# Shaping a nanobody against holo-[acyl-carrier-protein] synthase

A tryptophan is the lone aromatic residue in a patch of strands, loops and helix on holo-[acyl-carrier-protein] synthase from Micrococcales. That patch is the site for this nanobody.

Target sequence: MIRGIGIDVVNIERFAETIRRTPALVGRLFTAKESEGLTARSLAARFAAKEALAKALGAPGGLAWHDAVIEGGRGEPPVIRLTGTCADRAAQLGATRWHVSLTHDEPVAQAVVILEG

Starting nanobody: QVQLVESGGGVVQPGRSLRLSCAASGSISNIRLMGWYRQAPGKQRELVASILIRSGGTNYADSVKGRFTISRDNSKNTMYLQMNSLKPEDTAVYYCYALKSDDEVTNVNPVELYWGQGTQVTVSS

This is the structural model for those sequences.
């Protein structure tokens, strides 16, 4: 049974300018391991995935950015690691599995997240 | 690996109360959430209430808000559902369930669900 679905689109150049103007935002949105060695394009895709996840979780208040860690998606299947606030909310929705897909096609990065259970 | 045993079901008149209990045993250290589902004849199981083990955060179906209260006794590993102002629409088999997971969950390491055997609640005049 589908427990949630979310999609998000991020303009890559706008995202790159945002993090250039406010470099501390990278650490606010991502763990150091999560962001290490990534281009602005890759970070935009992962941000889109975090936003899509939040929407699939019903956009509740109080979700922490670091409680959803995105891995892969650059020639590998993407993985979302949930902890804390995000794992708790997924459990409340009865979600036992989730699916994520990422894509880039200039000027945008897109992500979709489906929760099922 | 996790055993859940329900009790407290029965037959009651509309407007009366029942209290369901669910005792958890076995490998319970990684239980993230416990709760109740119910299933009426010819219907799919539906969420009634749940409680997060660490935070105590609760969640309720709209149809039971204000009438049902979920709680947990930390010392007894027992969860309760206080059902007040019962209606004929509340007639169902009530299942205790537990969601067990590590602190970190992924789309590769799925969570585990455990179910009790169910207890019948019948609300009729």
């Amino acid at each position: 049974m589908i427990r949630g679905i979310g999609i998000d689109v991020v303009n890559i150049e706008r995202f790159a300018e945002t993090i250039r103007r406010t470099p501390a935002l990278v650490g606010r949105l991502f763990t150091a391991k999560e962001s290490e060695g990534l281009t602005a394009r890759s970070l935009a895709a992962r941000f889109a995935a975090k936003e899509a996840l939040a929407k699939a979780l019903g956009a509740p208040g109080g979700l922490a950015w670091h409680d959803a860690v995105i891995e892969g998606g650059r020639g590998e299947p993407p993985v979302i690691r949930l902890t804390g606030t995000c794992a708790d909310r997924a459990a409340q929705l009865g979600a036992t599995r989730w699916h994520v897909s990422l894509t880039h096609d200039e000027p945008v990065a897109q992500a979709v997240v489906i929760l099922e259970g | 690996q996790v055993q859940l045993v329900e009790s407290g079901g029965g037959v009651v008149q509309p407007g009366r109360s029942l209290r369901l209990s669910c005792a958890a045993s076995g490998s319970i250290s990684n239980i993230r959430l416990m709760g109740w589902y119910r299933q009426a004849p010819g219907k799919q199981r539906e969420l009634v209430a749940s409680i997060l083990i660490r935070s105590g955060g609760t969640n309720y179906a709209d149809s039971v808000k204000g009438r049902f209260t979920i709680s947990r006794d930390n010392s007894k590993n027992t969860m309760y559902l206080q059902m007040n102002s019962l209606k004929p629409e509340d007639t169902a088999v009530y299942y205790c369930y537990a969601l067990k997971s590590d602190d970190e969950v992924t789309n590769v390491n799925p969570v585990e669900l455990y179910w009790g055997q169910g207890t019948q609640v019948t609300v009729s005049s």

All structures and binding effects here are computed predictions, not laboratory measurements. Residues are numbered sequentially along each chain, without an antibody numbering scheme.

Initially, the binder's CDR1 and CDR2 loops meet the target helix from Ala87 to Gln92, while CDR3 reaches across the strands around target Trp98. Every mutation is in the binder, and each mutant is compared with the working design, the best so far.

## 1. Leu52His/Pro110His

Is Leu52His/Pro110His expected to increase affinity? No; a large decrease is expected. In CDR2, Leu52 rests against target Asp88 and Gln92, while Pro110 in CDR3 grazes target Thr96 and Arg97. The mutant has no reliable pose, so its contacts cannot explain the loss.

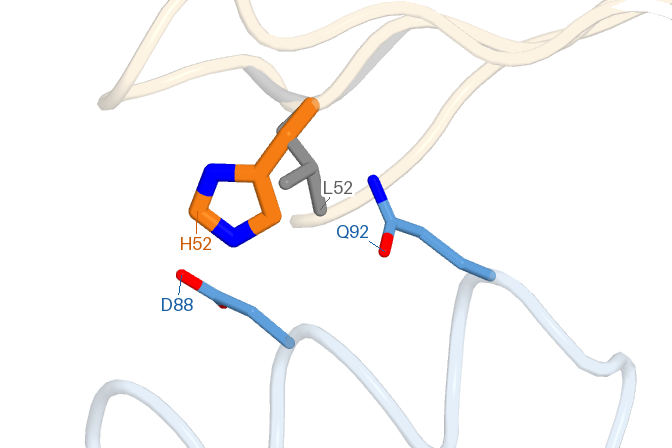
Leu52His overlaid on the earlier pose, with the old side chain gray, the new one orange, and target Asp88 and Gln92 blue. Throughout, dashed lines are the polar contacts of just the one model drawn; the text follows the consensus of the predictions, so the two can differ.

## 2. Leu33His/Glu104Tyr/Leu113Tyr

In which direction does Leu33His/Glu104Tyr/Leu113Tyr push predicted binding? Sharply downward. Leu33 in CDR1 lies against target Ala91 and Gln92; CDR3's Glu104 and Leu113 meet target Thr83 and Thr96, respectively. The new rings may crowd these contacts, though the mutant's placement is too uncertain to tell.

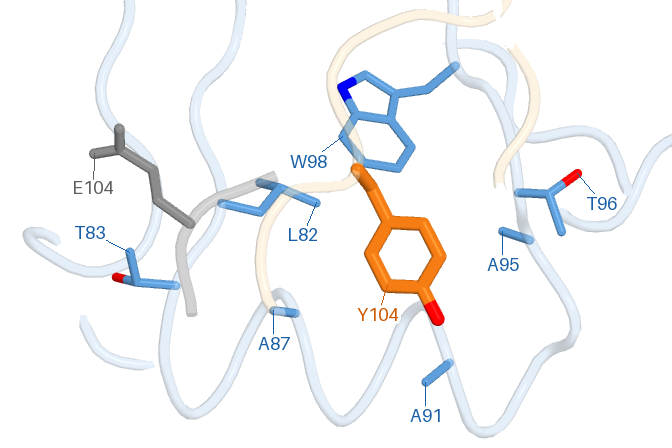
Glu104Tyr overlaid on the earlier pose, near target Leu82, Thr83 and Trp98.

## 3. Leu33Tyr/Gly57Asp

Does Leu33Tyr/Gly57Asp show enhanced computed affinity over the working design? No, greatly diminished. Binder Leu33 sits on the target helix, and Gly57 in CDR2 brushes target Gln92. Extra bulk or negative charge may fit poorly there, but no dependable complex emerges.

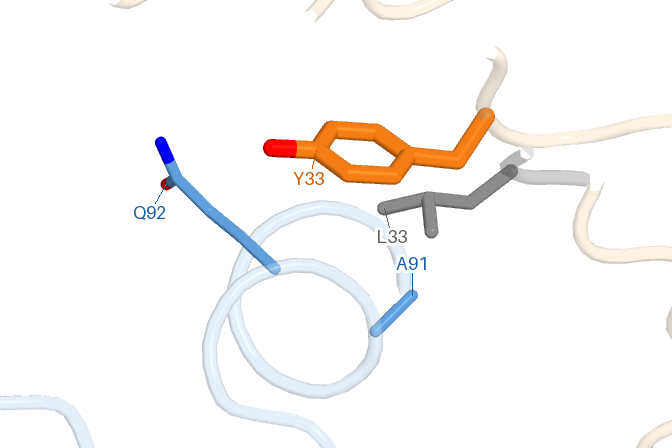
Leu33Tyr beside target Ala91 and Gln92.

## 4. Leu52Ile/Thr58Tyr/Val105Ile

Is Leu52Ile/Thr58Tyr/Val105Ile predicted to hold the target as well as before? No, far less well. CDR2's Leu52 contacts the target helix, which Thr58 only skims. Val105 in CDR3 pairs its backbone with target Leu82 and nestles against that residue and Trp98. Even conservative swaps might disturb this fit, but the mutant's pose is unresolved and the tyrosine could equally be responsible.

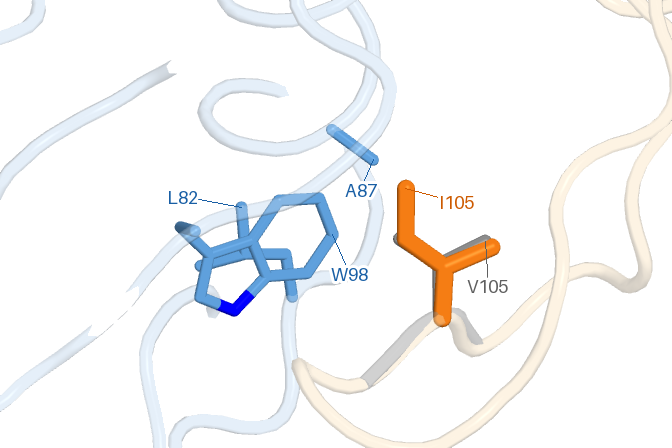
Val105Ile among target Leu82, Ala87 and Trp98.

## 5. Leu99Lys/Asn107Gly

If you tried Leu99Lys/Asn107Gly, what would you anticipate for binding? A decline is predicted. In CDR3, Leu99 touches target Ala91, while Asn107 hydrogen-bonds to the backbone of target Pro78 and Ile80 and lies against Val79 and Trp98. Glycine removes the amide and lysine puts charge at a nonpolar contact. Either could hurt; no trustworthy pose settles which.

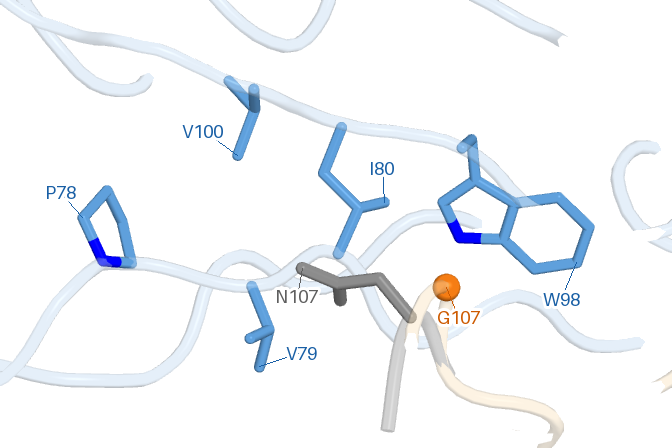
Asn107Gly near target Pro78, Ile80 and Trp98.

## 6. Asn107His

True or false: Asn107His would cost the binder some predicted binding. True, a great deal. This mutation alone leaves the nanobody without a convincing placement. Histidine can form hydrogen bonds, but its ring probably cannot reproduce the amide's geometry against the target backbone.

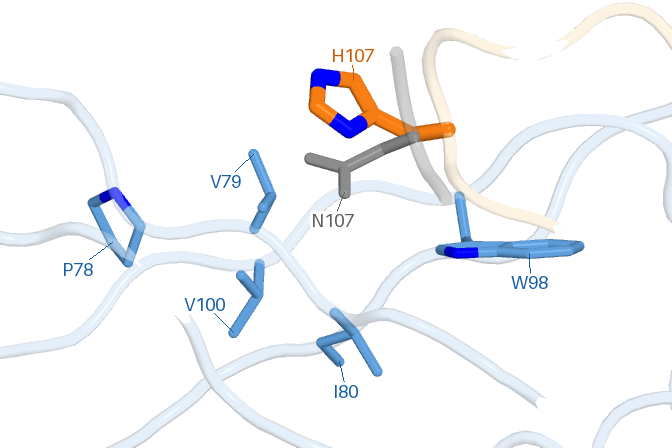
Asn107His near target Pro78, Ile80 and Trp98.

## 7. Leu99Ile/Leu113Pro

Is Leu99Ile/Leu113Pro expected to raise affinity? Yes, an increase is expected, and this mutant replaces the starting nanobody as the working design. Binder Ile99 loosens the contact with target Ala91, while Pro113 keeps the one with target Thr96.

Elsewhere in CDR3, Val111 gains a backbone hydrogen bond with target Thr96 and Val108 meets target Val79, although Val105 loses its packing against target Leu82. Proline may steady the loop, but neither mutation is tested alone.

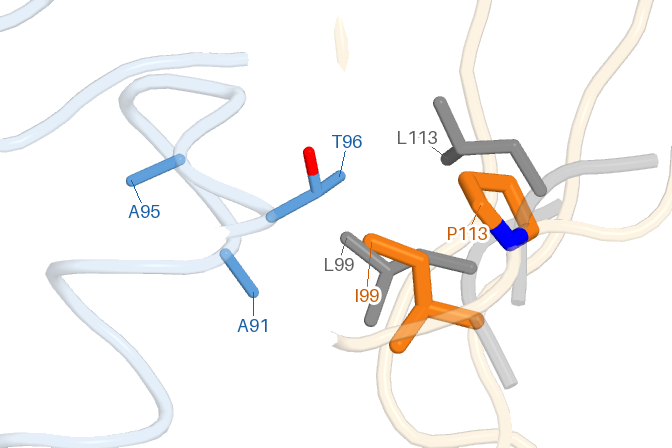
Leu99Ile/Leu113Pro beside target Ala91, Ala95 and Thr96.

## 8. Thr106Ser/Val108Arg

Which way does Thr106Ser/Val108Arg move modelled binding? Upward, and both CDR3 mutations are kept. Ser106 retains threonine's contact with target Arg81 but gives up Val79. Binder Arg108 still leans on target Val79 and adds a hydrogen bond to the backbone of Pro77. Arginine's reach may help, though the serine could also contribute.

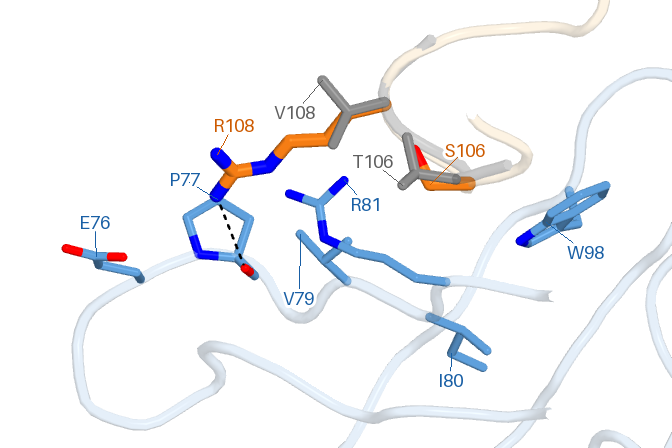
Thr106Ser/Val108Arg near target Pro77, Val79 and Arg81.

## 9. Leu52Met/Tyr97Leu/Ser106Ile

Does Leu52Met/Tyr97Leu/Ser106Ile enhance predicted affinity? No, it is much diminished. Binder Leu52 contacts the target helix, CDR3's Tyr97 grazes target Ala91, and binder Ser106 meets target Arg81. All three change shape, and without a credible pose the cause stays open.

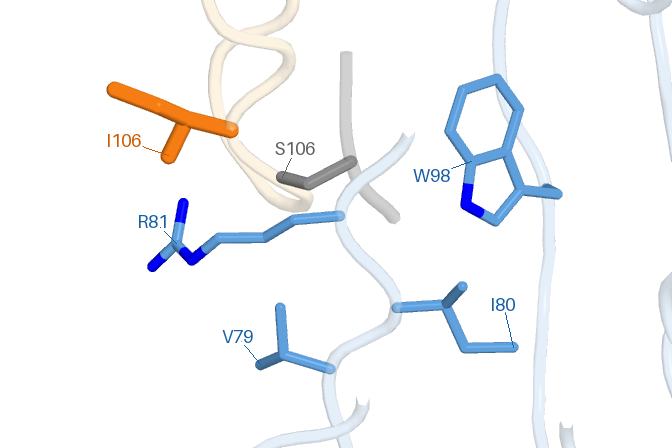
Ser106Ile overlaid on the earlier pose, near target Val79 and Arg81.

## 10. Asn107Val

Does the Asn107Val mutant hold on as well as before? No, its predicted hold is far weaker. Valine still touches target Val79 but loses Trp98 and the hydrogen bonds to Pro78 and Ile80, which its nonpolar side chain cannot make. New contacts, from binder Glu104 to target Arg81 and from binder Val105 to target Trp98, evidently do not compensate.

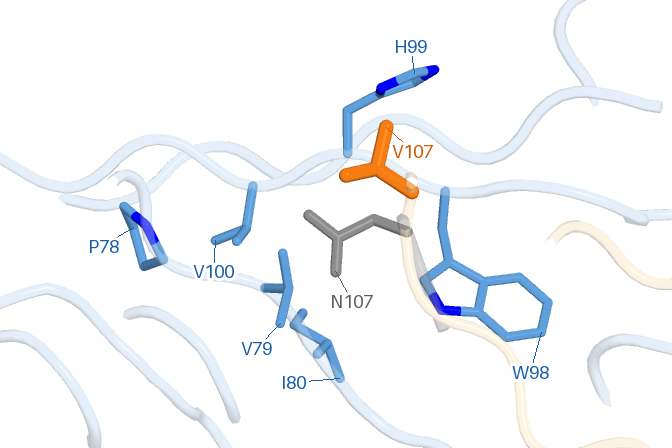
Asn107Val among target Pro78, Val79, Ile80 and Trp98.

## 11. Asn107Leu/Val111Gly

What would you anticipate from Asn107Leu/Val111Gly? A steep decline in computed binding, with no settled pose. Leucine approximates asparagine's size but lacks the amide that bonds to the target backbone. Glycine removes the side chain resting on target Thr96 and may also slacken CDR3.

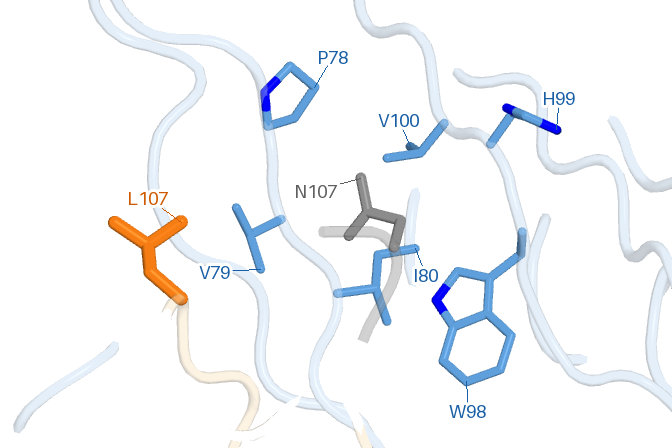
Asn107Leu overlaid on the earlier pose, near target Pro78, Ile80 and Trp98.

## 12. Asp103Pro

True or false: Asp103Pro would sacrifice some binding. False; a gain is predicted, and the mutation is kept. Asp103 in CDR3 has no consistent target contact, and proline only brushes target Arg81 and Thr83.

The benefit may be indirect, through a stiffer loop. Binder Arg32 gains a hydrogen bond to the backbone of target Gly84, and binder Asn107 pairs backbones with target Ile80, although binder Arg108 slips off target Val79.

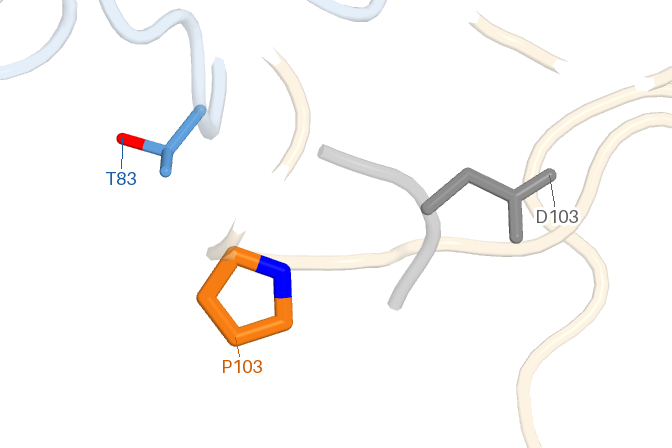
Asp103Pro beside target Thr83, with the earlier binder overlaid on the new pose.

## 13. Asp102Pro/Val111Ala/Glu112Thr

Is Asp102Pro/Val111Ala/Glu112Thr expected to increase affinity? Yes, and all three CDR3 mutations join the working design. Pro102 loses aspartate's faint contact with target Leu82, and binder position 112 has no steady contact before or after. Ala111 keeps valine's backbone bond and packing with target Thr96 but no longer reaches Trp98.

Binder Ile99 now settles against target Gly94 and Thr96, and binder Arg32 against target Ala91. The hydrogen bonds gained in mutant 12 disappear, as does one from binder Asn59 to target Gln92. Better packing or further stiffening may outweigh those losses.

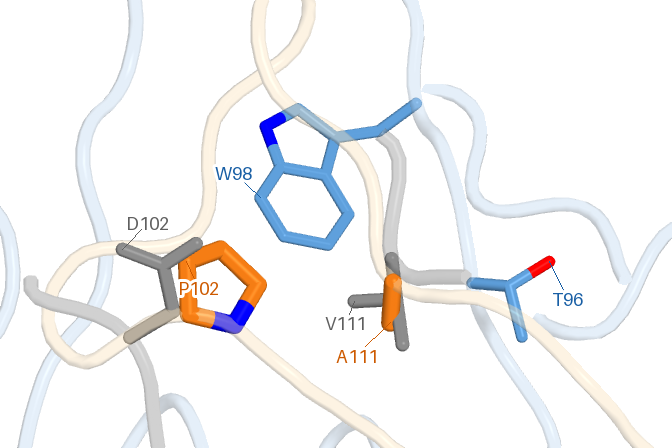
Asp102Pro/Val111Ala with target Thr96 and Trp98.

## 14. Pro103Ala/Ser106Pro/Ala111Leu

In which direction does Pro103Ala/Ser106Pro/Ala111Leu push predicted binding? Far downward. Ala103 loses proline's glancing contacts, Pro106 still meets target Arg81, and Leu111 spreads over target Ala91, Thr96 and Trp98 but loses the backbone bond to Thr96. Binder Ile99 and Glu104 also lose packing. Despite new contacts from binder Arg32, Asn109 and Pro110, CDR3 probably sits less well along the strands.

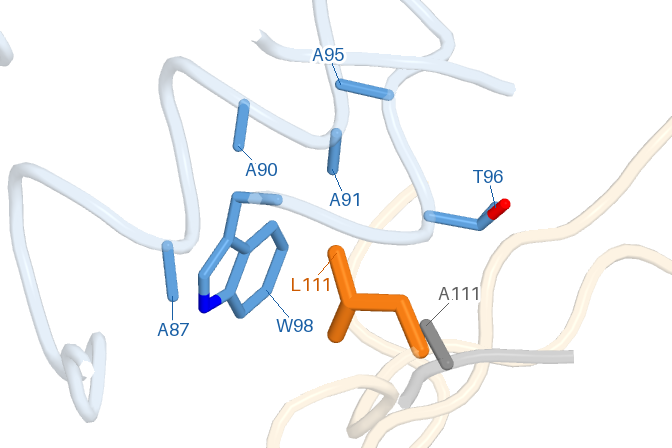
Ala111Leu among target Ala91, Thr96 and Trp98.

## 15. Leu33Met/Val105Thr

Does Leu33Met/Val105Thr show enhanced modelled affinity? No, diminished. Met33 keeps target Ala91 but loses Gln92. Thr105 retains the backbone bond to target Leu82 and contact with Trp98, yet stops packing against Leu82. Binder Asn107 loses target Pro78 and Val79, although binder Arg54 gains a salt bridge with target Asp88. A hydroxyl may suit valine's nonpolar niche poorly, but methionine could share the blame.

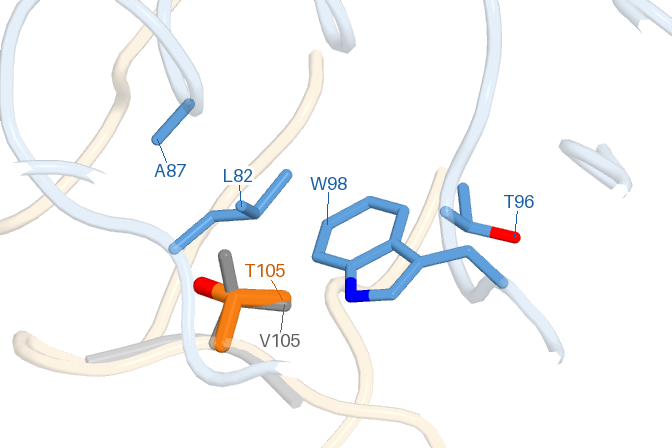
Val105Thr near target Leu82 and Trp98.

## 16. Arg32Phe/Pro110His

Is Arg32Phe/Pro110His predicted to grip the target as well as before? No, much less well. Arg32 in CDR1 lies along target Ala87 and Ala91 and forms a salt bridge with Asp88, which phenylalanine cannot do. Replacing binder Pro110 may also disturb its contact with target Arg97. The mutant's pose is too doubtful to separate these effects.

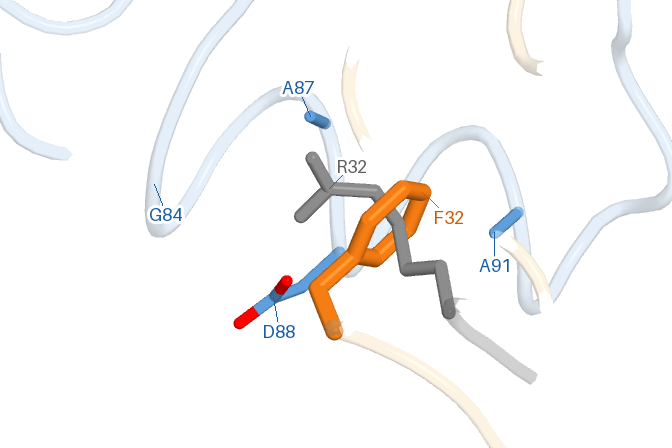
Arg32Phe beside target Ala87, Asp88 and Ala91.

## 17. Leu33Phe/Arg108Asn

If you tried Leu33Phe/Arg108Asn, what would you anticipate? A large decline in predicted binding. Phe33 preserves leucine's contacts with target Ala91 and Gln92, while the shorter Asn108 scarcely reaches target Val79. Binder Ile99 loses target Gly94, and binder Asn107 trades packing for a hydrogen bond with target Trp98. Binder Arg54 again pairs with target Asp88. These mixed changes do not explain so large a drop.

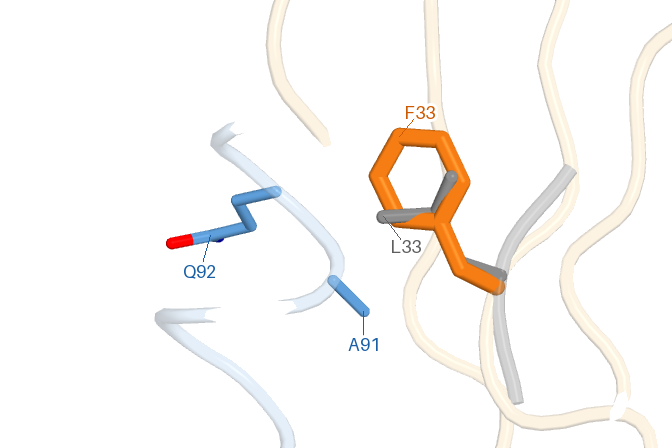
Leu33Phe beside target Ala91 and Gln92.

## 18. Leu52Phe/Pro103Gly/Glu104Met

True or false: Leu52Phe/Pro103Gly/Glu104Met would cost some binding. True; a heavy loss is predicted. Phenylalanine enlarges the side chain against target Asp88 and Gln92, glycine frees the CDR3 backbone, and methionine replaces the glutamate on target Thr83. Crowding or flexibility could be responsible, but the mutant cannot be placed reliably.

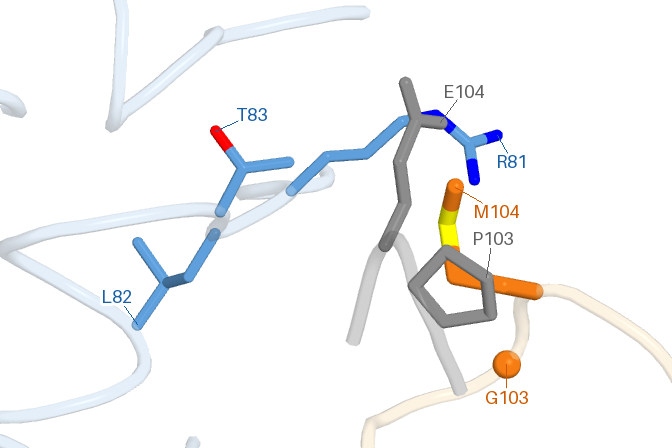
Pro103Gly/Glu104Met overlaid on the earlier pose, near target Arg81, Leu82 and Thr83.

## What this target wants

The best design is mutant 13, predicted to bind far better than the start. It carries Leu99Ile/Asp102Pro/Asp103Pro/Thr106Ser/Val108Arg/Val111Ala/Glu112Thr/Leu113Pro, all in CDR3.

Final sequence: QVQLVESGGGVVQPGRSLRLSCAASGSISNIRLMGWYRQAPGKQRELVASILIRSGGTNYADSVKGRFTISRDNSKNTMYLQMNSLKPEDTAVYYCYAIKSPPEVSNRNPATPYWGQGTQVTVSS

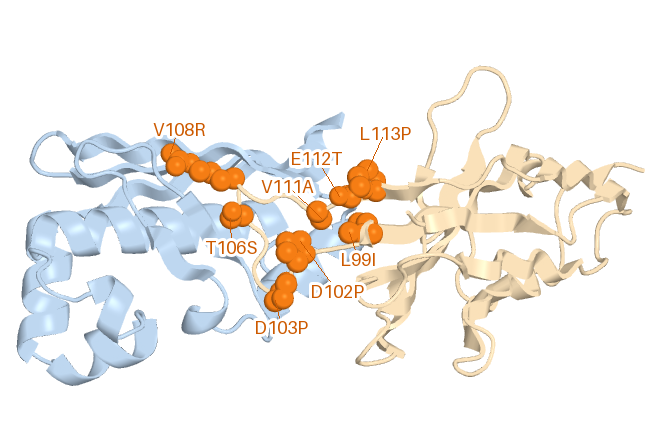
The final complex, with the target pale blue, the binder pale orange and side chains that differ from the start as orange spheres.

The predictions favor a CDR3 that hydrogen-bonds to the target's backbone. The clearest preference is for binder Asn107, whose amide engages target Pro78 and Ile80; histidine or valine alone is very costly. Compact nonpolar residues suit binder positions 105 and 111, which pair backbones with target Leu82 and Thr96. Around them, the binder's Ile99, Ser106 and Arg108 supply packing, and prolines at 102, 103 and 113 may hold the loop's shape, although only Pro103 is tested alone.

At the target helix, the predictions favor keeping binder Arg32 opposite target Asp88, with leucines at binder positions 33 and 52. Every mutant altering these fares worse, though always alongside other mutations. With that caveat, the predictions argue against rings at those three positions, glycines replacing CDR3 residues, and extra packing that comes at the expense of backbone hydrogen bonds.